Researcher: The target is a Tse2 ADP-ribosyltransferase toxin domain-containing protein from bacteria.

Target sequence: MPKTTSELFRRGNASGPRMDQVRIGKDIDVYRINGIEWVAARSGGVSTFSVQGPGRNWWSLPAGSDYPDDLAILNDHGNHFNWEPNVDMTLADFLFLLANIEKDFRKVS

Starting minibinder: QEPNYTAEQEAELERLEAQLAQLRAQAERVQPSDHGQFAAVFRDVHRATRRLRYEMGLDADDENQ

Co-folded model of the target and the binder:
Amino acid sequence: MPKTTSELFRRGNASGPRMDQVRIGKDIDVYRINGIEWVAARSGGVSTFSVQGPGRNWWSLPAGSDYPDDLAILNDHGNHFNWEPNVDMTLADFLFLLANIEKDFRKVS
Amino acid sequence: QEPNYTAEQEAELERLEAQLAQLRAQAERVQPSDHGQFAAVFRDVHRATRRLRYEMGLDADDENQ
């Protein structure tokens, strides 16, 4: 089970880090095969940051947190850590994996 | 401001986005045995698009920033 190497932060709302808030066509893109939407591995994903930003509704995932190896965390620039599919998967599967990770975040502002 | 990017970057972004649109249109015809190859091409074009948008400053308003 891979583990996070630093504390990761995401701004959400009062209820959660909103890992399901992705912009189709910008953050991820989907392609459809036989009526099913897919996300290509390592093509994009959901943003987290190694530093907390200003304002309220920041959520934190502790360093050393377990995550499934079906997800990849890519430090693609600066303090930005993107959570992406590590294998091609359906959009539904990707969102399910993110929803499970979402449960481990704790509100810090 | 005004975007801090060049006409060449804008033209390349348009080309990449058109390429993604063509790939999405082709996806329904992809045979199951070719799915991995299709996904690899799709990934490469989408990563290039995201990288270029970042370099152009177009996605500075991420929901976490």

Modeller: All structures and binding effects here are predicted, not measured, and may be mistaken.

Researcher: Is predicted binding tighter or looser after Arg24→Gln and Arg47→Lys in the binder?

Modeller: Looser, so the starting design remains our reference, the best so far. In helix 1, Gln24 trades arginine's salt bridge with target Asp29 for a hydrogen bond to the target's Val30 backbone. In helix 2, Lys47 still touches target Arg42 but loses the hydrogen bond to its backbone and the salt bridge with target Glu84. Lost charge pairing at either position could be responsible.

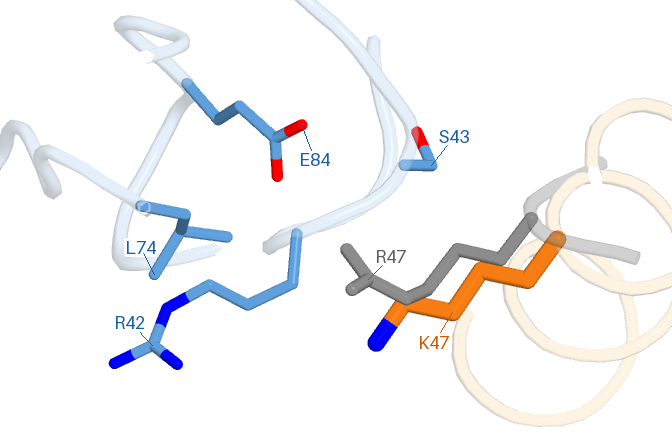
Arg47→Lys, with the old side chain gray, the new one orange, and target Arg42, Ser43 and Glu84 blue. Throughout, dashed lines are the polar contacts of just the one model drawn; the text goes by what most predictions agree on, which may be fewer bonds.

Researcher: What happens to modelled affinity when Glu2→Lys is introduced?

Modeller: It holds steady, and the reference stays. Neither side chain at this loop position keeps contact with the target, which probably explains why reversing the charge matters little.

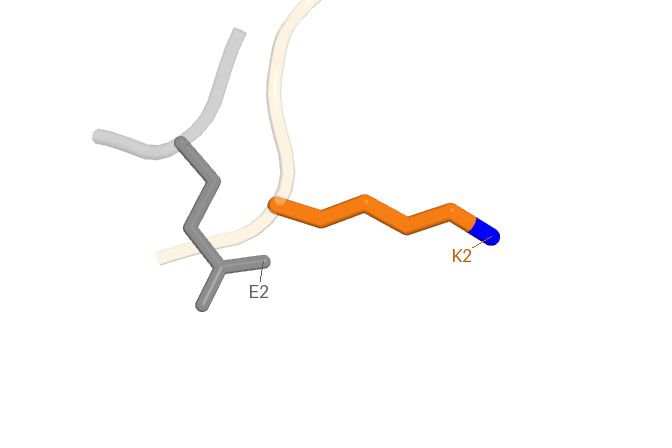
Glu2→Lys, with the old binder overlaid on the new pose and no target residue nearby.

Researcher: Assess whether Arg51→Gln with Glu63→Arg damages predicted binding.

Modeller: It doesn't; predicted binding improves, and this candidate becomes the reference. Position 51 in helix 2 has no lasting target contact before or after. In the binder's tail, Glu63 paired with target Arg10, whereas Arg63 pairs with target Asp27 and lies against target Arg23 despite their like charges. The new salt bridge may help, but the substitutions' effects can't be separated.

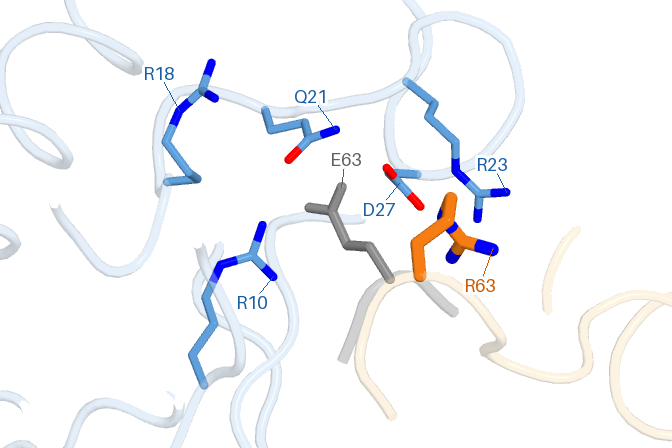
Glu63→Arg with target Arg10, Arg23 and Asp27.

Researcher: Tell me whether the candidate with His46→Tyr and Arg63→Glu gains or loses computed affinity.

Modeller: It loses computed affinity, so neither is kept. In helix 2, Tyr46 retains histidine's contacts with target Ile28 and Asp29 but not its hydrogen bond to the target's Ser43 backbone. Glu63 gives up the bridge to target Asp27. Binder Phe42 and Arg47 also lose some packing, perhaps because the larger ring crowds the interface.

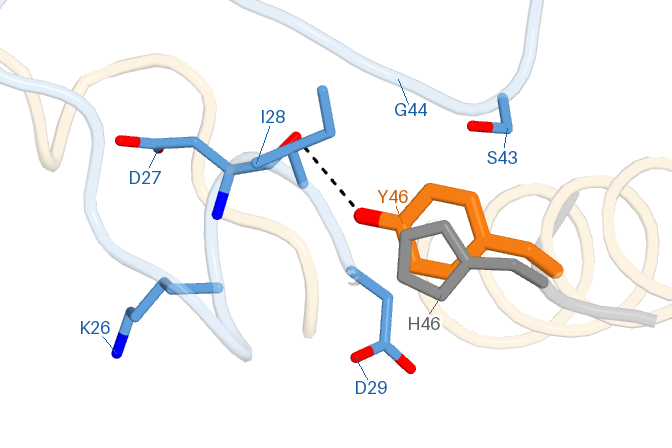
His46→Tyr beside target Ile28, Asp29 and Ser43.

Researcher: Should we expect tighter or looser binding after Glu17→Tyr?

Modeller: Tighter, by prediction, and Tyr17 joins the reference. The glutamate in helix 1 had no stable target contact, and the tyrosine only grazes target Gly25, so the contacts don't really explain the gain.

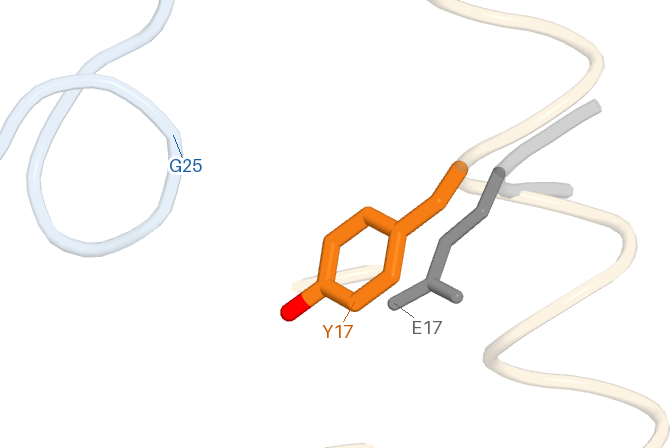
Glu17→Tyr near target Gly25.

Researcher: What happens to predicted affinity with Phe42→Arg and Asn64→Asp?

Modeller: It falls sharply, and both are dropped. Phe42 in helix 2 rested against target Asp29, Val30 and Tyr31, while Asn64 in the tail just brushed target Phe49. This candidate can't be placed reliably on the target. Replacing a well-packed ring with a flexible, charged chain is the likelier cause, though that is an inference.

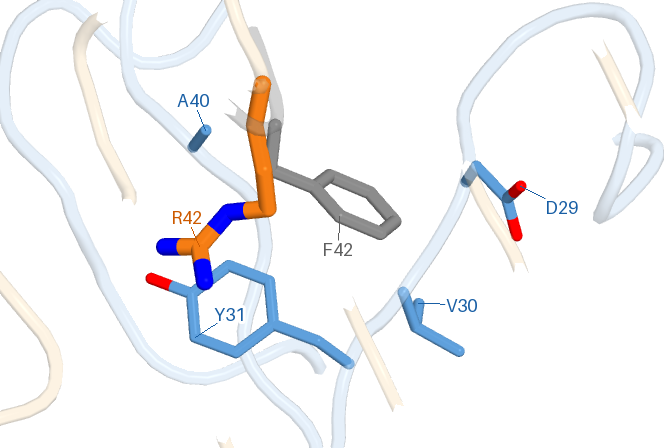
Phe42→Arg overlaid on the earlier pose, with target Asp29, Val30 and Tyr31.

Researcher: Do Ala39→Leu and Phe42→Asn damage binding in the model?

Modeller: They do; modelled binding suffers badly, and the reference stands. No dependable pose emerges. Small, polar asparagine probably can't replace the ring's packing, and leucine may crowd the spot in helix 2 where Ala39 lightly met target Tyr31, Ala40 and Asp88.

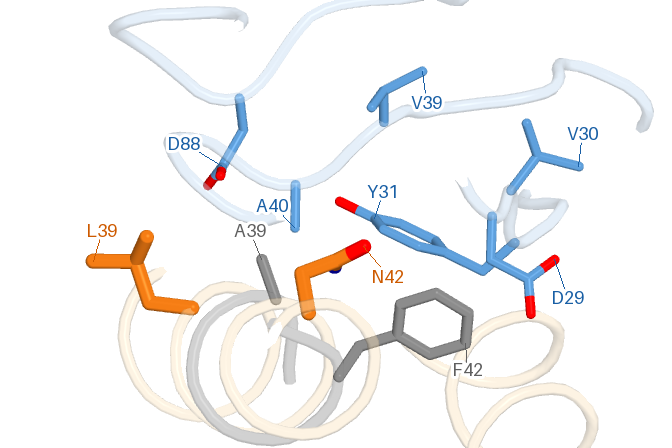
Ala39→Leu and Phe42→Asn overlaid on the earlier pose, with target Val30, Tyr31, Ala40 and Asp88.

Researcher: Does a candidate with Arg43→Asp and Arg50→Ile gain or lose predicted affinity?

Modeller: It loses a great deal and is set aside. In helix 2, Arg43 lay along target Ala41, Arg42 and Ser43, while Arg50 touched target Gly44 and formed salt bridges with target Asp76 and Glu84. The new pose is uncertain, but removing long, positive side chains and adding an acid plausibly suits this partly acidic surface poorly.

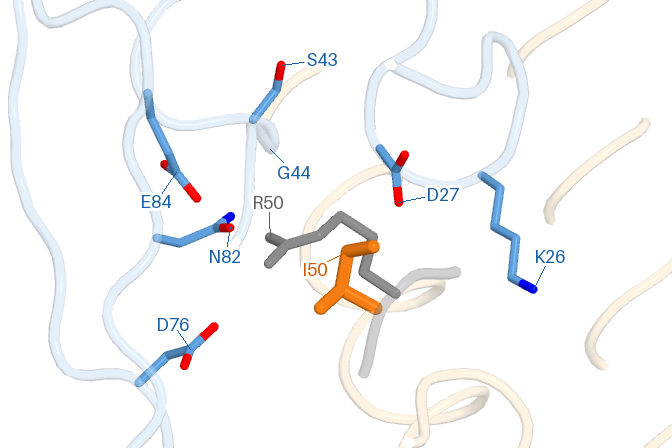
Arg50→Ile overlaid on the earlier pose, with target Gly44, Asp76 and Glu84.

Researcher: Tighter or looser in the prediction after His46→Ala and Asn64→Pro?

Modeller: Tighter, and both enter the reference. Where Asn64 only skimmed target Phe49, Pro64 nestles against target Phe49, Val51 and Trp58, a hydrophobic patch suited to its nonpolar ring. Ala46 keeps only the contact with target Asp29. Binder Arg50 also exchanges its salt bridges for a hydrogen bond to the target's Asp27 backbone. The tail packing is a plausible reason, but neither substitution appears alone.

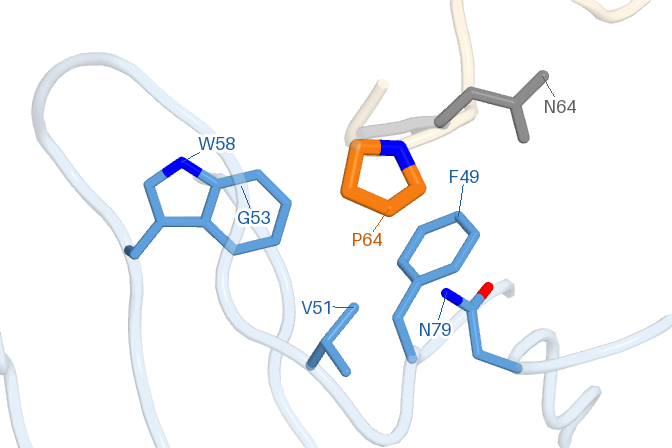
Asn64→Pro with target Phe49, Val51 and Trp58.

Researcher: What happens to computed affinity when Phe42→Thr and Gln51→Ser are introduced?

Modeller: It falls steeply, so neither is kept. Thr42 still reaches target Tyr31 but no longer covers target Asp29 and Val30, while Ser51 loses only a faint touch on target His77. Each candidate replacing Phe42 fares far worse, which suggests the ring matters, although each carries a second substitution.

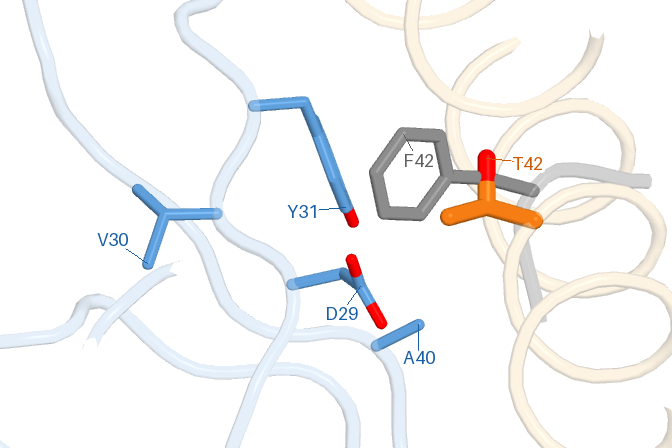
Phe42→Thr beside target Asp29, Val30 and Tyr31.

Researcher: Assess whether Glu28→Arg with Arg50→Tyr damages modelled binding.

Modeller: It does; modelled binding suffers, and the reference is unchanged. Position 28 in helix 1 hardly meets target Arg32 either way, though arginine brings a like charge toward it. Tyr50 stays against target Gly44 but hydrogen-bonds to target Asn82 instead of the target's Asp27 backbone. Either change might account for the loss.

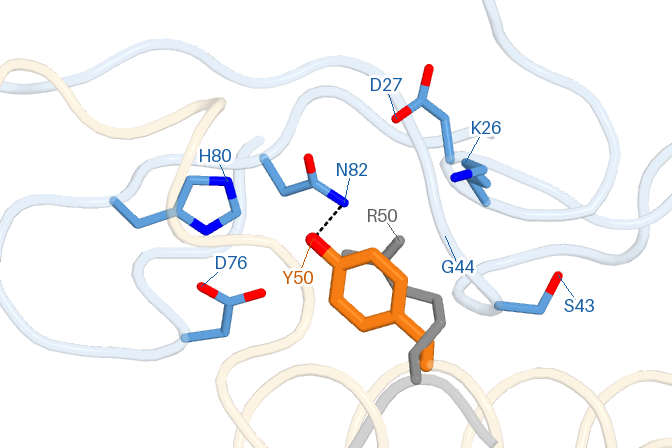
Arg50→Tyr with target Asp27, Gly44 and Asn82.

Researcher: Tell me whether the Glu28→Gln and Phe38→Leu candidate is expected to gain or lose affinity.

Modeller: It is expected to lose heavily and is discarded. Glu28 was marginal at the interface, whereas Phe38 in helix 2 leaned on target Tyr31. There is no trustworthy pose to inspect, but leucine may be a poor substitute for that contact between aromatic rings.

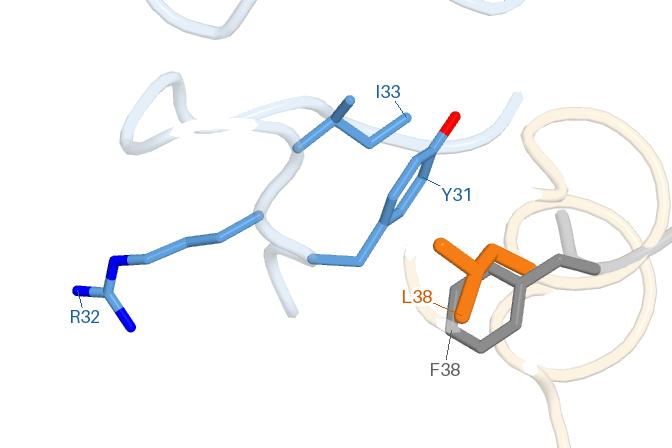
Phe38→Leu with target Tyr31, Arg32 and Ile33.

Researcher: Is computed binding tighter or looser after Ala27→Pro?

Modeller: Much looser, so alanine stays. Ala27 in helix 1 sits against target Tyr31; proline loses that contact and only brushes target Arg32. Proline lacks the backbone hydrogen that helical bonding needs, so it may distort this end of the helix.

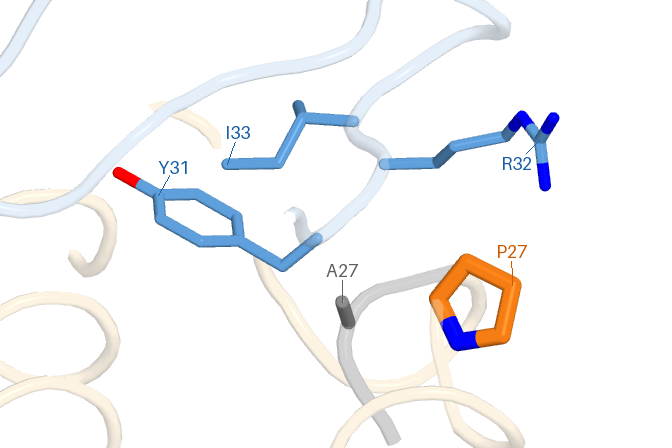
Ala27→Pro beside target Tyr31 and Arg32.

Researcher: What happens to predicted affinity with Arg50→His and Arg63→Val?

Modeller: It holds steady, and the reference stays. His50 loses the backbone bond to target Asp27 but hydrogen-bonds to target Asp29 and the target's Ser43 backbone, which may compensate. Binder Arg63 rests on target Phe49 in this reference, and valine does the same without a charge.

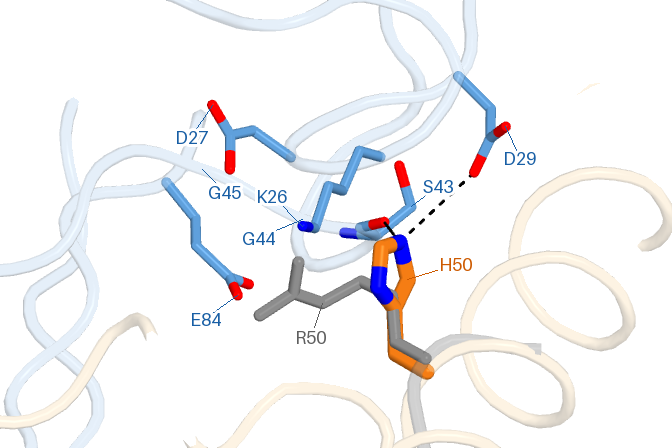
Arg50→His with target Asp27, Asp29 and Ser43.

Researcher: Does Ala39→Glu damage predicted binding?

Modeller: It does, severely, so alanine is retained. The longer glutamate presses against target Tyr31 and Asp88, putting negative charges close together. Binder Ala27 and His35 lose their packing and hydrogen bond, respectively, with target Tyr31, and binder Val30 leaves target Ile33. Repulsion and bulk probably unsettle this whole patch.

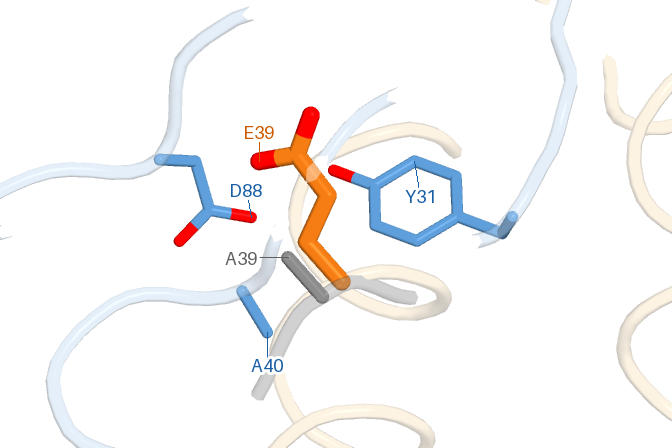
Ala39→Glu beside target Tyr31, Ala40 and Asp88.

Researcher: Does the candidate with Arg63→Glu and Pro64→Leu gain or lose modelled affinity?

Modeller: Neither; it is about unchanged, and the reference stands. Glu63 has a lighter contact with target Phe49 than arginine had. Leu64 lets go of target Val51 but still covers target Phe49 and Trp58, suggesting that another nonpolar side chain can serve here.

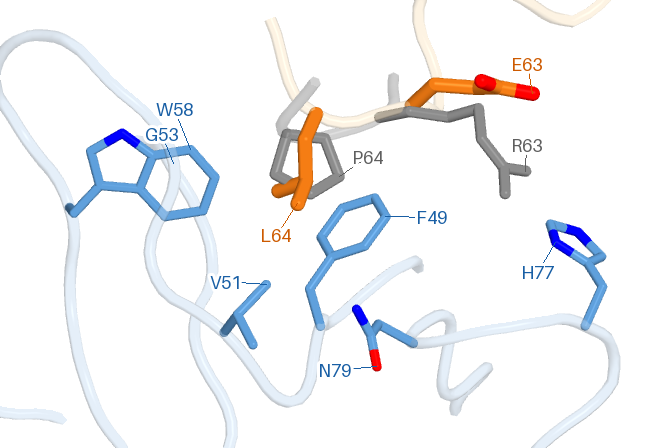
Pro64→Leu and Arg63→Glu with target Phe49, Val51 and Trp58.

Researcher: Tighter or looser predicted binding after Ala27→Ser?

Modeller: Neither, really, so alanine remains. Serine preserves the contact with target Tyr31 and adds a hydrogen bond to the target's Arg32 backbone, while binder Val30 slips off target Ile33. Its small size probably lets it fit.

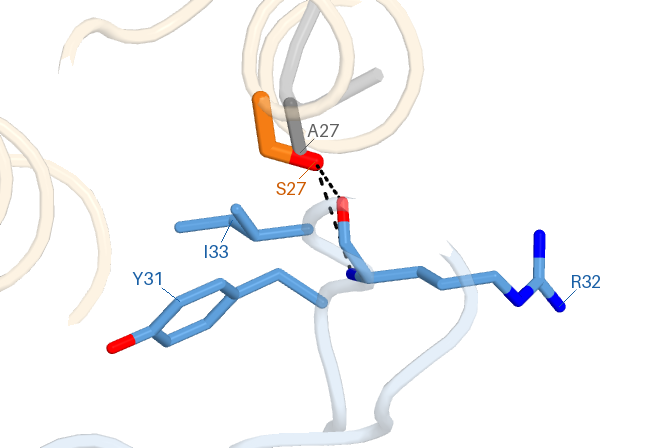
Ala27→Ser beside target Tyr31, Arg32 and Ile33.

Researcher: What happens to computed affinity when Tyr17→Gln and Arg50→Lys are introduced?

Modeller: It stays level, and neither is adopted. Position 17 now has no persistent target contact with either residue. Lys50 loses the backbone bond to target Asp27 but lies along target Ser43 and Gly44, keeping a positive charge near the target's acids.

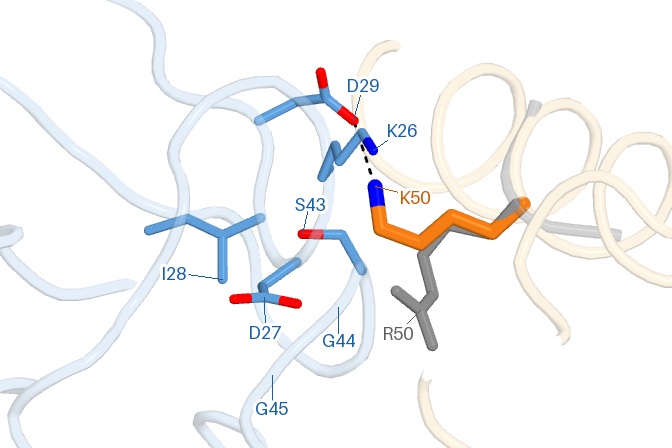
Arg50→Lys with target Asp27, Ser43 and Gly44.

Researcher: Assess whether Arg50→Lys alone damages predicted binding.

Modeller: It doesn't; predicted binding is stable, and the reference keeps arginine. Lysine again touches target Ser43 and Gly44, and here forms a salt bridge with target Asp29 that may offset the lost backbone bond.

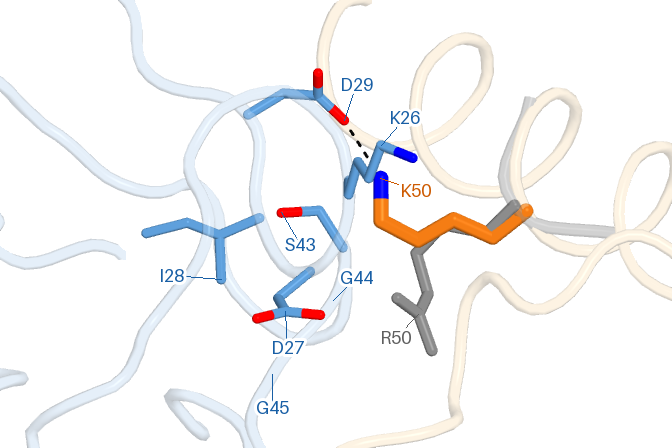
Arg50→Lys with target Asp29, Ser43 and Gly44.

Researcher: Which design is best overall?

Modeller: The reference carrying Glu17→Tyr, His46→Ala, Arg51→Gln, Glu63→Arg and Asn64→Pro. It is predicted to bind far better than the start, with a confidently modelled interface.

Its sequence: QEPNYTAEQEAELERLYAQLAQLRAQAERVQPSDHGQFAAVFRDVARATRQLRYEMGLDADDRPQ

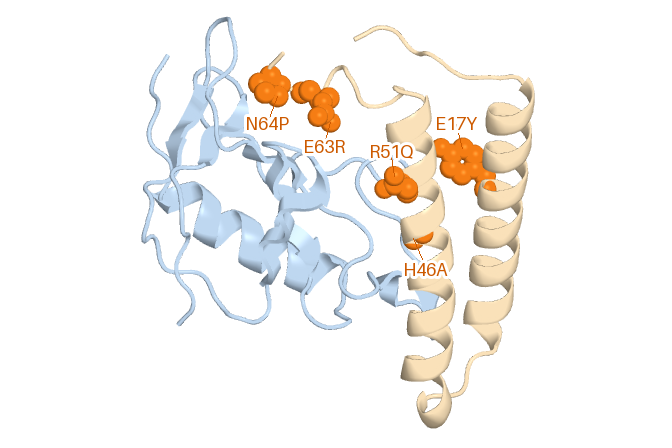
The final complex, with the target pale blue, the binder pale orange and the substituted side chains as orange spheres.

Researcher: What does this target want from a binder?

Modeller: The predictions favor a snug cluster around target Tyr31: aromatic Phe38 and Phe42 on the binder, a hydrogen bond from His35, and small residues at 27 and 39. Further along helix 2, they favor keeping Arg43 and Arg47 against the target's Arg42 loop. Alanine suffices at binder position 46, and position 50 accepts arginine, lysine or histidine near target Asp27 and Asp29. In the tail, nonpolar proline or leucine at 64 suits target Phe49 and Trp58, and with that packing in place, position 63 is tolerant.

They disfavor proline at binder position 27 and glutamate at 39. Replacing either phenylalanine, shortening Arg43 or Arg47, or putting tyrosine at 46 or isoleucine or tyrosine at 50 also looks risky, though that evidence comes from paired substitutions.